# Shaping a minibinder for the glycine cleavage system transcriptional repressor

An aspartate on a β-strand stands out in this site on the glycine cleavage system transcriptional repressor of Gammaproteobacteria. It shares the surface with nonpolar strand residues, an acidic helix and a methionine-bearing loop. Facing it is a helical minibinder of 75 residues. All structures and outcomes here come from computation, not measurement.

Target sequence: MEQQFALSFVARDRPGLIQGIANQVTVHGGNWLESRMSQLAGMFAGIVLVEVETDQAEALRAAIAKLEGISSVVEDVVHAEPALRTRQVALNIVGPDRAGIVHEVTFELVQHVANIREMDTNIAAAPMTGEITFSADAILEVPDTLDLDKLSDKLDAIADRLGVDILLEEDADD

Starting binder: RRSREDKEKIQRLQILIMALRSGKFTPEQFEIYVEEIIRLIEELKGDKSRAFRRLVKRLFRVLGRAYKAIKEKIQ

Structure prediction before any mutation:
Amino acid sequence: MEQQFALSFVARDRPGLIQGIANQVTVHGGNWLESRMSQLAGMFAGIVLVEVETDQAEALRAAIAKLEGISSVVEDVVHAEPALRTRQVALNIVGPDRAGIVHEVTFELVQHVANIREMDTNIAAAPMTGEITFSADAILEVPDTLDLDKLSDKLDAIADRLGVDILLEEDADD
Amino acid sequence: RRSREDKEKIQRLQILIMALRSGKFTPEQFEIYVEEIIRLIEELKGDKSRAFRRLVKRLFRVLGRAYKAIKEKIQ
């Protein structure tokens, strides 16, 4: 009988980091399923869905916990039917480098039962002005019944108050 | 679906909205921003998306406020 768990990890980036984790999964007879991971500011972090025989699960968790230079957390995965039907929409934010943008926007998203599936943020100088600019690109999961114009109106009000611009698009093509 | 080039043009319009909202521009810079806005909108006129239509409405609203502020300073 097999079970799945989610392995979250963070470490200082180095050659062989992922190989070390993958080796432990393999030697315990596990399978590396889905994962999301990235390097940022000299660190590497991610989450990996692992499948392994139940009688090997504790040994694998212990082996991963012993890996030097890696901080990790393991959570059991329970597959449940979603309560709501959802669709994906794209969110984009462009604004000055200021505090509070993500906080204000995510607070509003919660009010509409909009969940962030993915988000990338960046800081860069703007081409025409040279001003340091914050940008965010996110894929949202929203209820099928959500009125996107209503959410857009709320986000536009936040954008006006914070001096940012927010785009919400129905088609979440990458 | 947007091309990478069109995504970059959209972002340029968003940056211009921020610049216009900031009020931190000279009349000469305002003229440059207006010329760039007109050029970008023309290049994107084939975009039929809800998001682009809303962006253009925001842009002209912000542009009008900025123009009025410049006129008041000159007088």
């Amino acid at each position: 009988m097999e079970q799945q768990f989610a392995l979250s990890f963070v470490a200082r980036d180095r050659p062989g980091l992922i190989q070390g984790i993958a080796n432990q999964v393999t030697v315990h007879g596990g399978n590396w399923l889905e994962s999301r991971m990235s390097q940022l500011a000299g660190m590497f972090a991610g989450i990996v869905l692992v499948e392994v025989e139940t009688d090997q699960a504790e040994a694998l968790r212990a082996a991963i916990a012993k890996l030097e230079g890696i901080s990790s957390v393991v959570e059991d995965v329970v597959h449940a039917e979603p309560a709501l039907r959802t669709r994906q929409v794209a969110l984009n934010i462009v604004g000055p480098d200021r505090a509070g943008i993500v906080h204000e926007v995510t607070f509003e998203l919660v009010q509409h039962v909009a969940n962030i599936r993915e988000m990338d943020t960046n800081i860069a100088a703007a081409p025409m002005t040279g001003e340091i600019t914050f940008s965010a690109d996110a894929i949202l999961e929203v209820p099928d019944t959500l009125d996107l114009d209503k959410l857009s109106d709320k986000l536009d009000a936040i954008a006006d108050r914070l001096g940012v611009d927010i785009l919400l698009e129905e088609d979440a093509d990458d | 679906r947007r091309s990478r080039e069109d995504k970059e043009k959209i972002q340029r319009l968003q940056i211009l909205i921020m610049a216009l909202r900031s009020g931190k521009f000279t009349p000469e810079q305002f003229e440059i921003y207006v010329e760039e806005i007109i050029r970008l909108i023309e290049e994107l006129k084939g975009d039929k998306s809800r998001a682009f239509r809303r962006l253009v409405k925001r842009l002209f609203r912000v542009l009008g406020r900025a123009y009025k502020a410049i006129k008041e300073k000159i007088q």

That aspartate is the target's Asp165, and the binder meets it with Gln14 and Ile17 of helix 1 and Arg58 of helix 3. Each step tests substitutions on the parent sequence, meaning the best design so far. Throughout, residues numbered above 75 are the target's, and the rest are the binder's.

## Step 1: E36P and L55A

Should the binder carry E36P and L55A, its predicted affinity falls sharply. In the parent, Glu36 of helix 2 rests against the target's Met128, while Leu55 of helix 3 only grazes Asp165 and Leu167. The variant cannot be placed reliably on the target. Proline may disrupt helix 2, and alanine may loosen the binder's core, but the two effects are not separated. Neither substitution is kept.

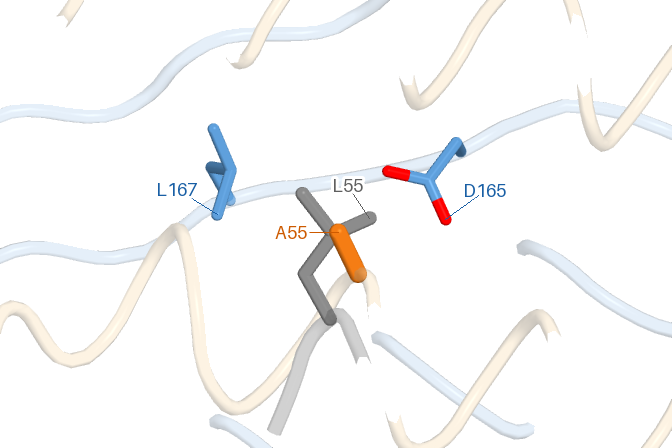
L55A near target Asp165 and Leu167, with the variant laid onto the parent's pose, the old side chain gray, the new one orange and target residues blue. In every panel, a dashed line is a polar contact in that particular model; some don't hold up in repeat predictions, and the text doesn't count them.

## Step 2: R1L, Q14H and Y33W

The predicted binding outlook for R1L, Q14H and Y33W is strongly negative. Arg1 and Tyr33 hardly reach the target, whereas Gln14 hydrogen-bonds to its Asn92 and Asp165 and lies against Val94. A histidine ring may not reproduce that geometry, although without a dependable complex this remains an inference. The parent sequence stands.

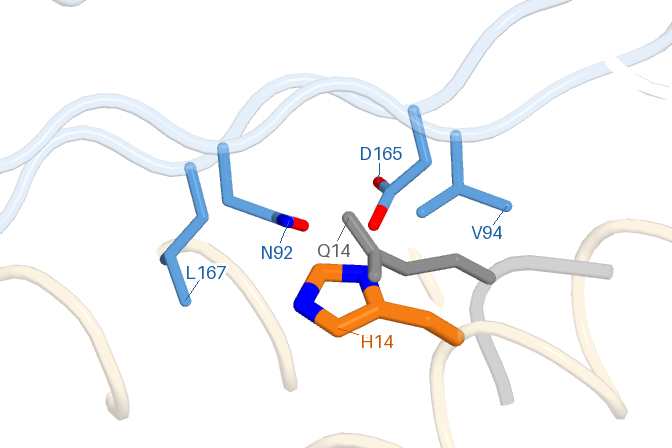
Q14H beside target Asn92, Val94, Asp165 and Leu167.

## Step 3: R1K, Q14N and R54L

Our calculations indicate that R1K, Q14N and R54L together strongly disfavor complex formation. The parent's Arg54 forms salt bridges with Asp149, Asp153 and Asp156 along the target's acidic helix, which leucine cannot do. Asparagine retains the amide of Gln14 but shortens its reach. Either loss could explain why no convincing binding mode emerges, and the set is discarded.

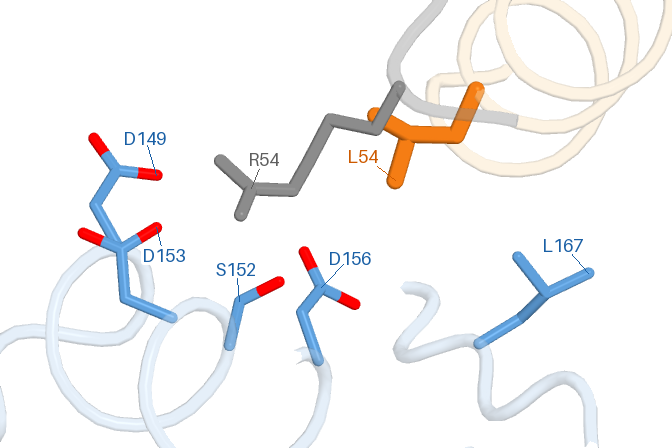
R54L facing target Asp149, Ser152, Asp153 and Asp156.

## Step 4: Q11N and R58Q

The Q11N and R58Q variant looks, in the model, like a much worse binder than the parent sequence. Gln11 merely brushes the target, but Arg58 pairs with its Asp156 and Asp165 and hydrogen-bonds to the Ile166 backbone. Removing that charge is the likelier cause, though the variant's placement is too uncertain to read new contacts. The parent is retained.

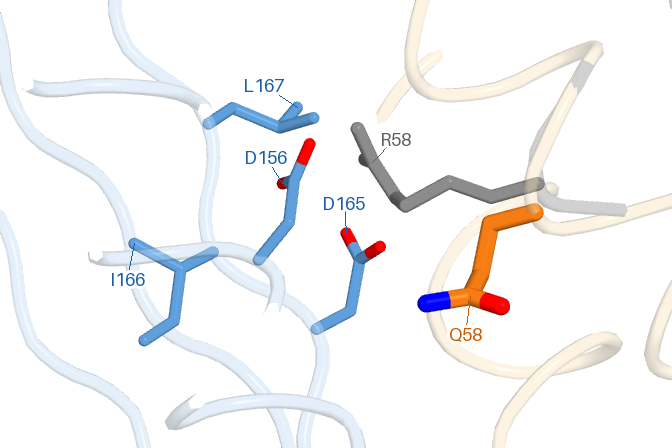
R58Q near target Asp156, Asp165 and Ile166.

## Step 5: Q14L and I15V

One would expect the Q14L and I15V variant, compared with the parent sequence, to bind far more weakly. Leucine cannot supply the hydrogen bonds of Gln14 and would put a nonpolar group beside the target's Asp165. Valine also trims the side chain that meets Ala126. No trustworthy complex is found, and both substitutions are dropped.

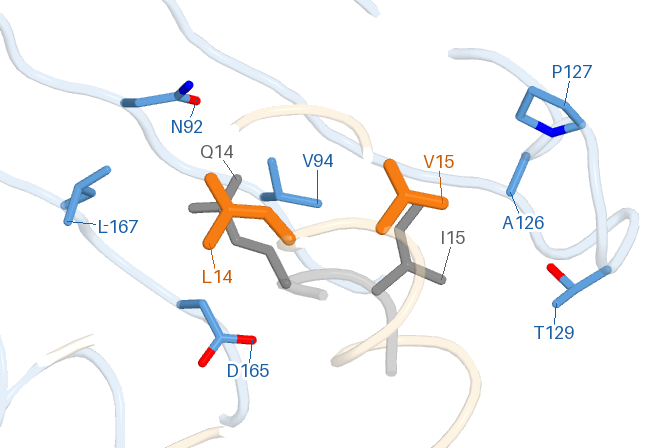
Q14L and I15V with target Asn92, Val94, Ala126 and Asp165.

## Step 6: I15Q and R21K

If I15Q and R21K are made, binding is predicted to be poorer. Gln15 loses isoleucine's contact with the target's Ala126 and finds no lasting replacement, while neighboring Gln14 stops packing against Asp165. Lys21 preserves arginine's salt bridge to Asp160 and hydrogen bond to the Val164 backbone, though not its packing against Asp160. Position 15 thus seems the more probable source of the decline. The parent is unchanged.

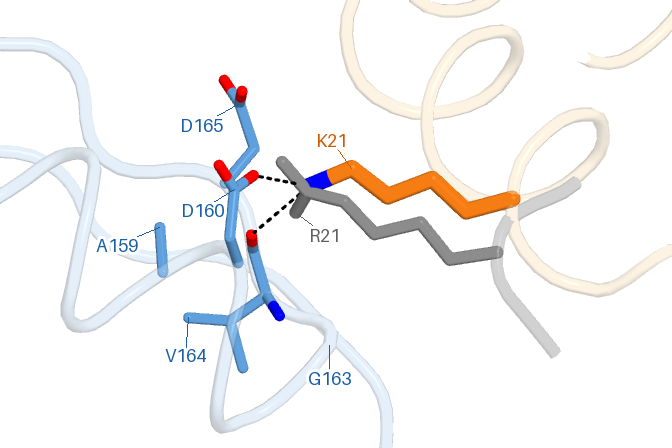
R21K beside target Asp160, Gly163 and Val164.

## Step 7: I10M, Q14M and S49L

Should the binder carry I10M, Q14M and S49L, its computed affinity drops steeply. Ile10 and Ser49 only skim the target's Leu167 and Glu169, respectively, so suspicion again falls on position 14. Methionine is flexible like glutamine but has no amide to offer Asp165. The variant finds no reliable seat and is set aside.

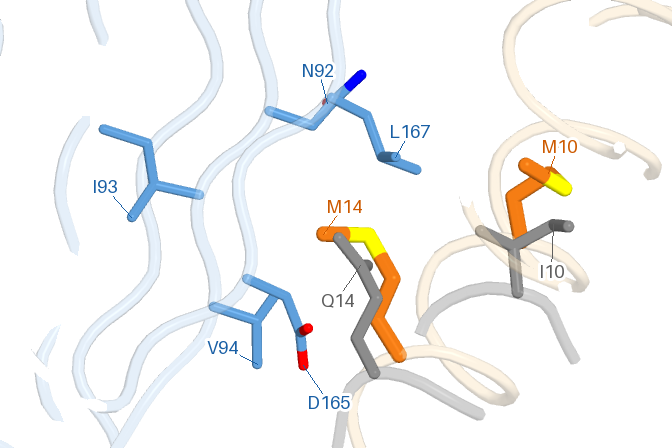
Q14M and I10M near target Asn92, Val94, Asp165 and Leu167.

## Step 8: L16A, R21N and R50I

For L16A, R21N and R50I, the modelled outlook is strongly negative. The parent's Arg50 pairs with the target's Asp149 and hydrogen-bonds to Ser152 and the Leu168 backbone, all beyond an isoleucine side chain. Asn21 lacks the charge that complements Asp160, and Ala16 offers less surface to Met128. With no credible complex to inspect, the blame cannot be divided. None is carried forward.

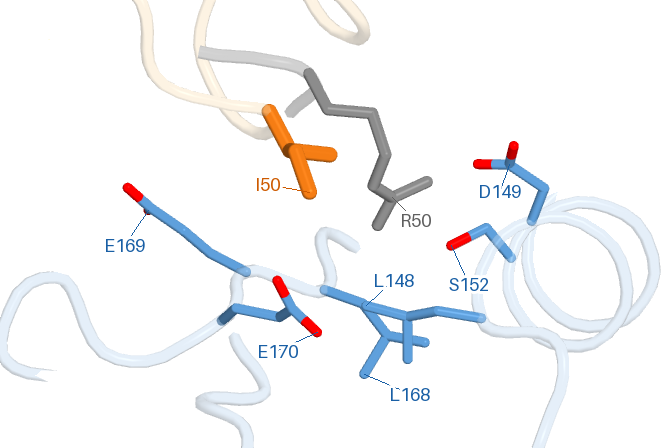
R50I facing target Asp149, Ser152 and Leu168.

## Step 9: I15Y, A51L and R54H

Our calculations indicate that I15Y, A51L and R54H weigh heavily against complex formation. Ala51 lies against the target's Leu167 and Glu169, where leucine may be too bulky, as tyrosine may be beside Ala126. Histidine, short and mostly neutral, is unlikely to replace the salt bridges of Arg54. The bound arrangement is too uncertain to test these ideas, and the parent stays.

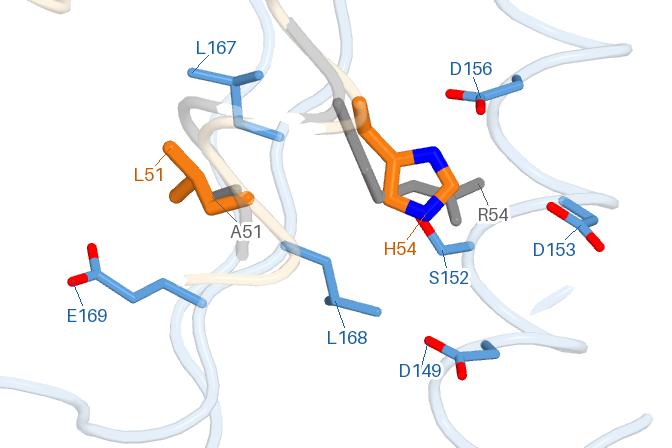
R54H and A51L with target Asp149, Asp153, Asp156, Leu167 and Glu169.

## Step 10: R12L, R21K and R65E

The R12L, R21K and R65E variant looks, by prediction, like a better binder than the parent sequence. Arg12 leans on the target's Met128, whereas Leu12 meets Pro127, a suitable nonpolar partner. Lys21 keeps the links to Asp160 and Val164 and adds packing against Gly163. Nearby, Ile15 gains contact with Pro127, and Met18 with Thr133.

Position 65 has no persistent target contact before or after, so contacts reveal no role for it. Improved packing along helix 1 is a plausible explanation, but no single substitution can claim the gain. All three enter the parent sequence.

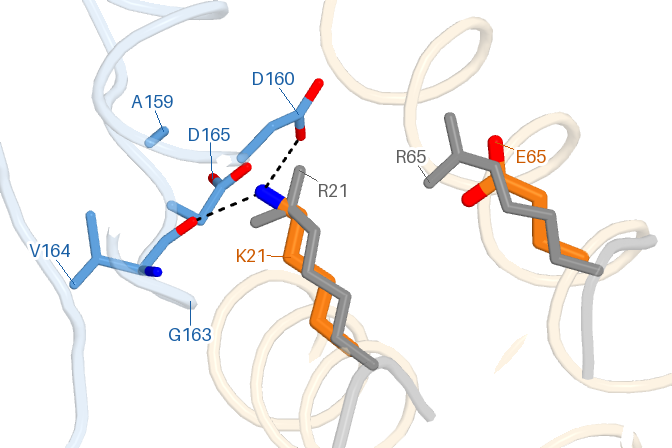
R21K and R65E, with target Asp160, Gly163 and Val164.

## Step 11: K7I, Q14F and I15V

One would expect the K7I, Q14F and I15V variant to bind much more weakly than the new parent. Lys7 has no stable contact to lose. Phenylalanine, however, replaces the amide of Gln14 with a large nonpolar ring, and valine shortens the side chain touching the target's Ala126 and Pro127. No dependable complex results, and the set is rejected.

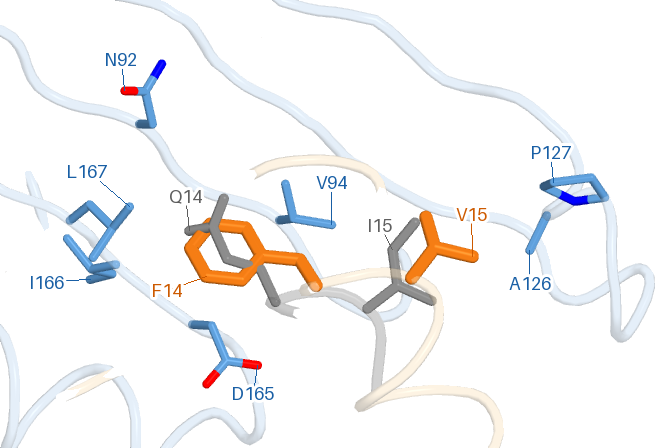
Q14F and I15V near target Asn92, Val94, Ala126, Pro127 and Asp165.

## Step 12: I15E and L40V

If I15E and L40V are made, modelled binding is poorer. Glu15 still touches the target's Ala126 but not Pro127. Leu12 shifts from Pro127 to Met128, Ile17 loses Asp165, and Met18 loses Pro96. Position 40 has no steady target contact in either form, so any effect is probably indirect. Helix 1 appears less well seated, and either substitution could be responsible. The pair is not kept.

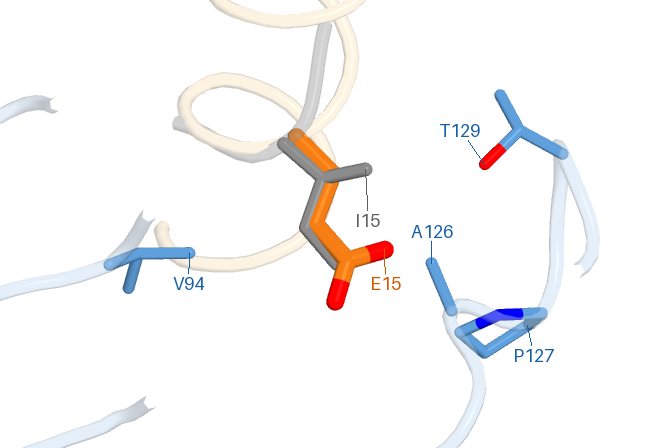
I15E beside target Val94, Ala126, Pro127 and Thr129.

## Step 13: I15E and M18V

Should the binder carry I15E and M18V, its predicted affinity rises. Met18 lies against the target's Gly95, Pro96 and Thr133, while Val18 keeps Gly95 and settles against Val94 and Val164. Glu15 again holds only Ala126, and Gln14 gives up its hydrogen bond to Asn92, which is evidently dispensable here.

Since I15E also occurs in the poorer variant of step 12, the fit of a compact valine among target valines is an attractive explanation. Neither substitution is tested alone, however. Both join the parent sequence.

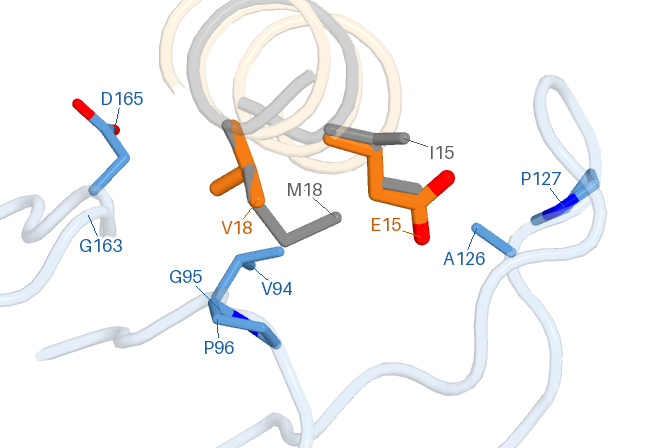
M18V and I15E with target Val94, Gly95, Pro96, Ala126 and Pro127.

## Step 14: Q11F and L40V

The computed binding outlook for Q11F and L40V is roughly neutral. Gln11 scarcely reaches the target's Val94 and Ser135, whereas Phe11 lies against Val94 and Pro127. Glu15 gains packing with Met128 and hydrogen bonds to the backbone of Met128 and Thr129. Against this, Leu12 loses Pro127 and Leu16 loses Met128, so gains and losses may cancel. Val40 makes no lasting target contact. The parent stands.

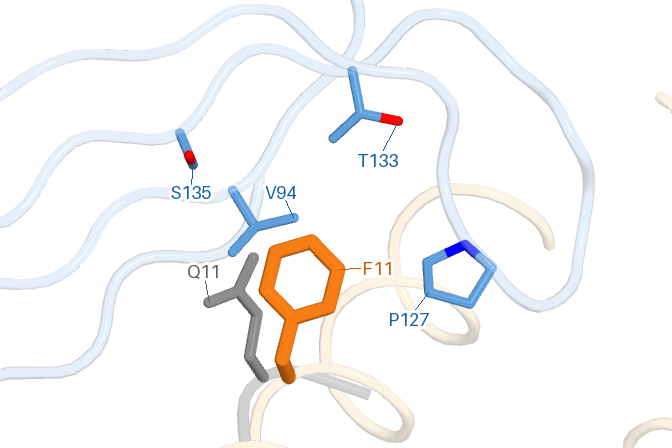
Q11F near target Val94, Pro127, Thr133 and Ser135.

## Step 15: D6R and Q11F

Our calculations indicate that D6R and Q11F are about neutral toward complex formation. Unlike Asp6, which has no steady partner on the target, Arg6 forms a salt bridge with Glu169. Phe11 again meets Val94 and Pro127, and Glu15 again engages Met128 and Thr129. The contacts do not explain why these additions bring no clear benefit. Neither substitution is adopted.

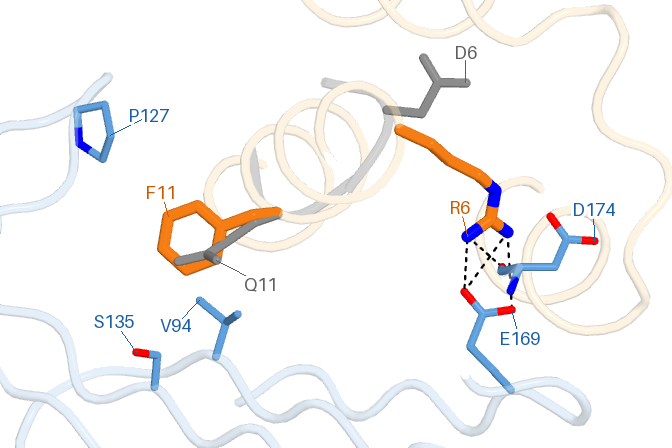
Q11F and D6R with target Val94, Pro127 and Glu169.

## What this target wants from a binder

The best design is that of step 13, carrying R12L, I15E, M18V, R21K and R65E. It is predicted to bind far better than the start, and its interface is modelled with confidence. In that complex, the binder's Tyr33 also rests against Thr129, and Arg61 pairs with Asp160.

Final binder: RRSREDKEKIQLLQELIVALKSGKFTPEQFEIYVEEIIRLIEELKGDKSRAFRRLVKRLFRVLGEAYKAIKEKIQ

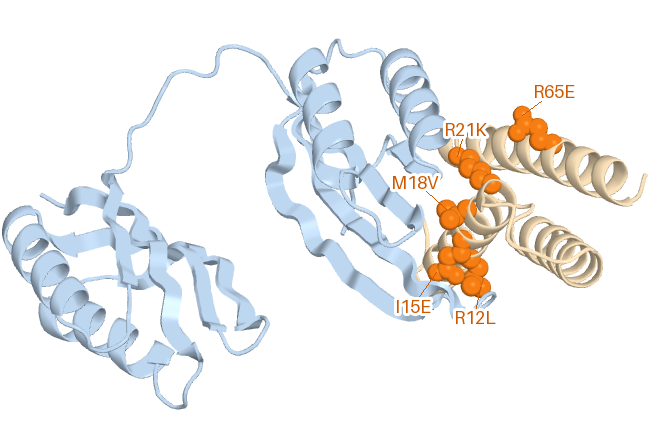
The whole final complex, with the target pale blue, the binder pale orange and side chains that differ from the start as orange spheres.

The predictions favor long, positive side chains facing the target's aspartates: Arg50, Arg54 and Arg58 on helix 3, and lysine or arginine at position 21. They also favor Gln14, with its amide directed at Asp165. Every variant that replaces Gln14 or one of those three arginines fares far worse, although each carries other substitutions too.

Around this polar center, the predictions favor modest nonpolar side chains: Leu12 against the target's Pro127, Leu16 against Met128, and Val18 against Val94, Gly95 and Val164. Position 15 appears to need contact with Ala126, which isoleucine or, alongside Val18, glutamate supplies.

The combined substitutions suggest avoiding proline within helix 2, extra bulk at Ala51 and truncation of Leu55. Added contacts from positions 6 and 11 bring no clear predicted gain, so a larger interface is not in itself a better one.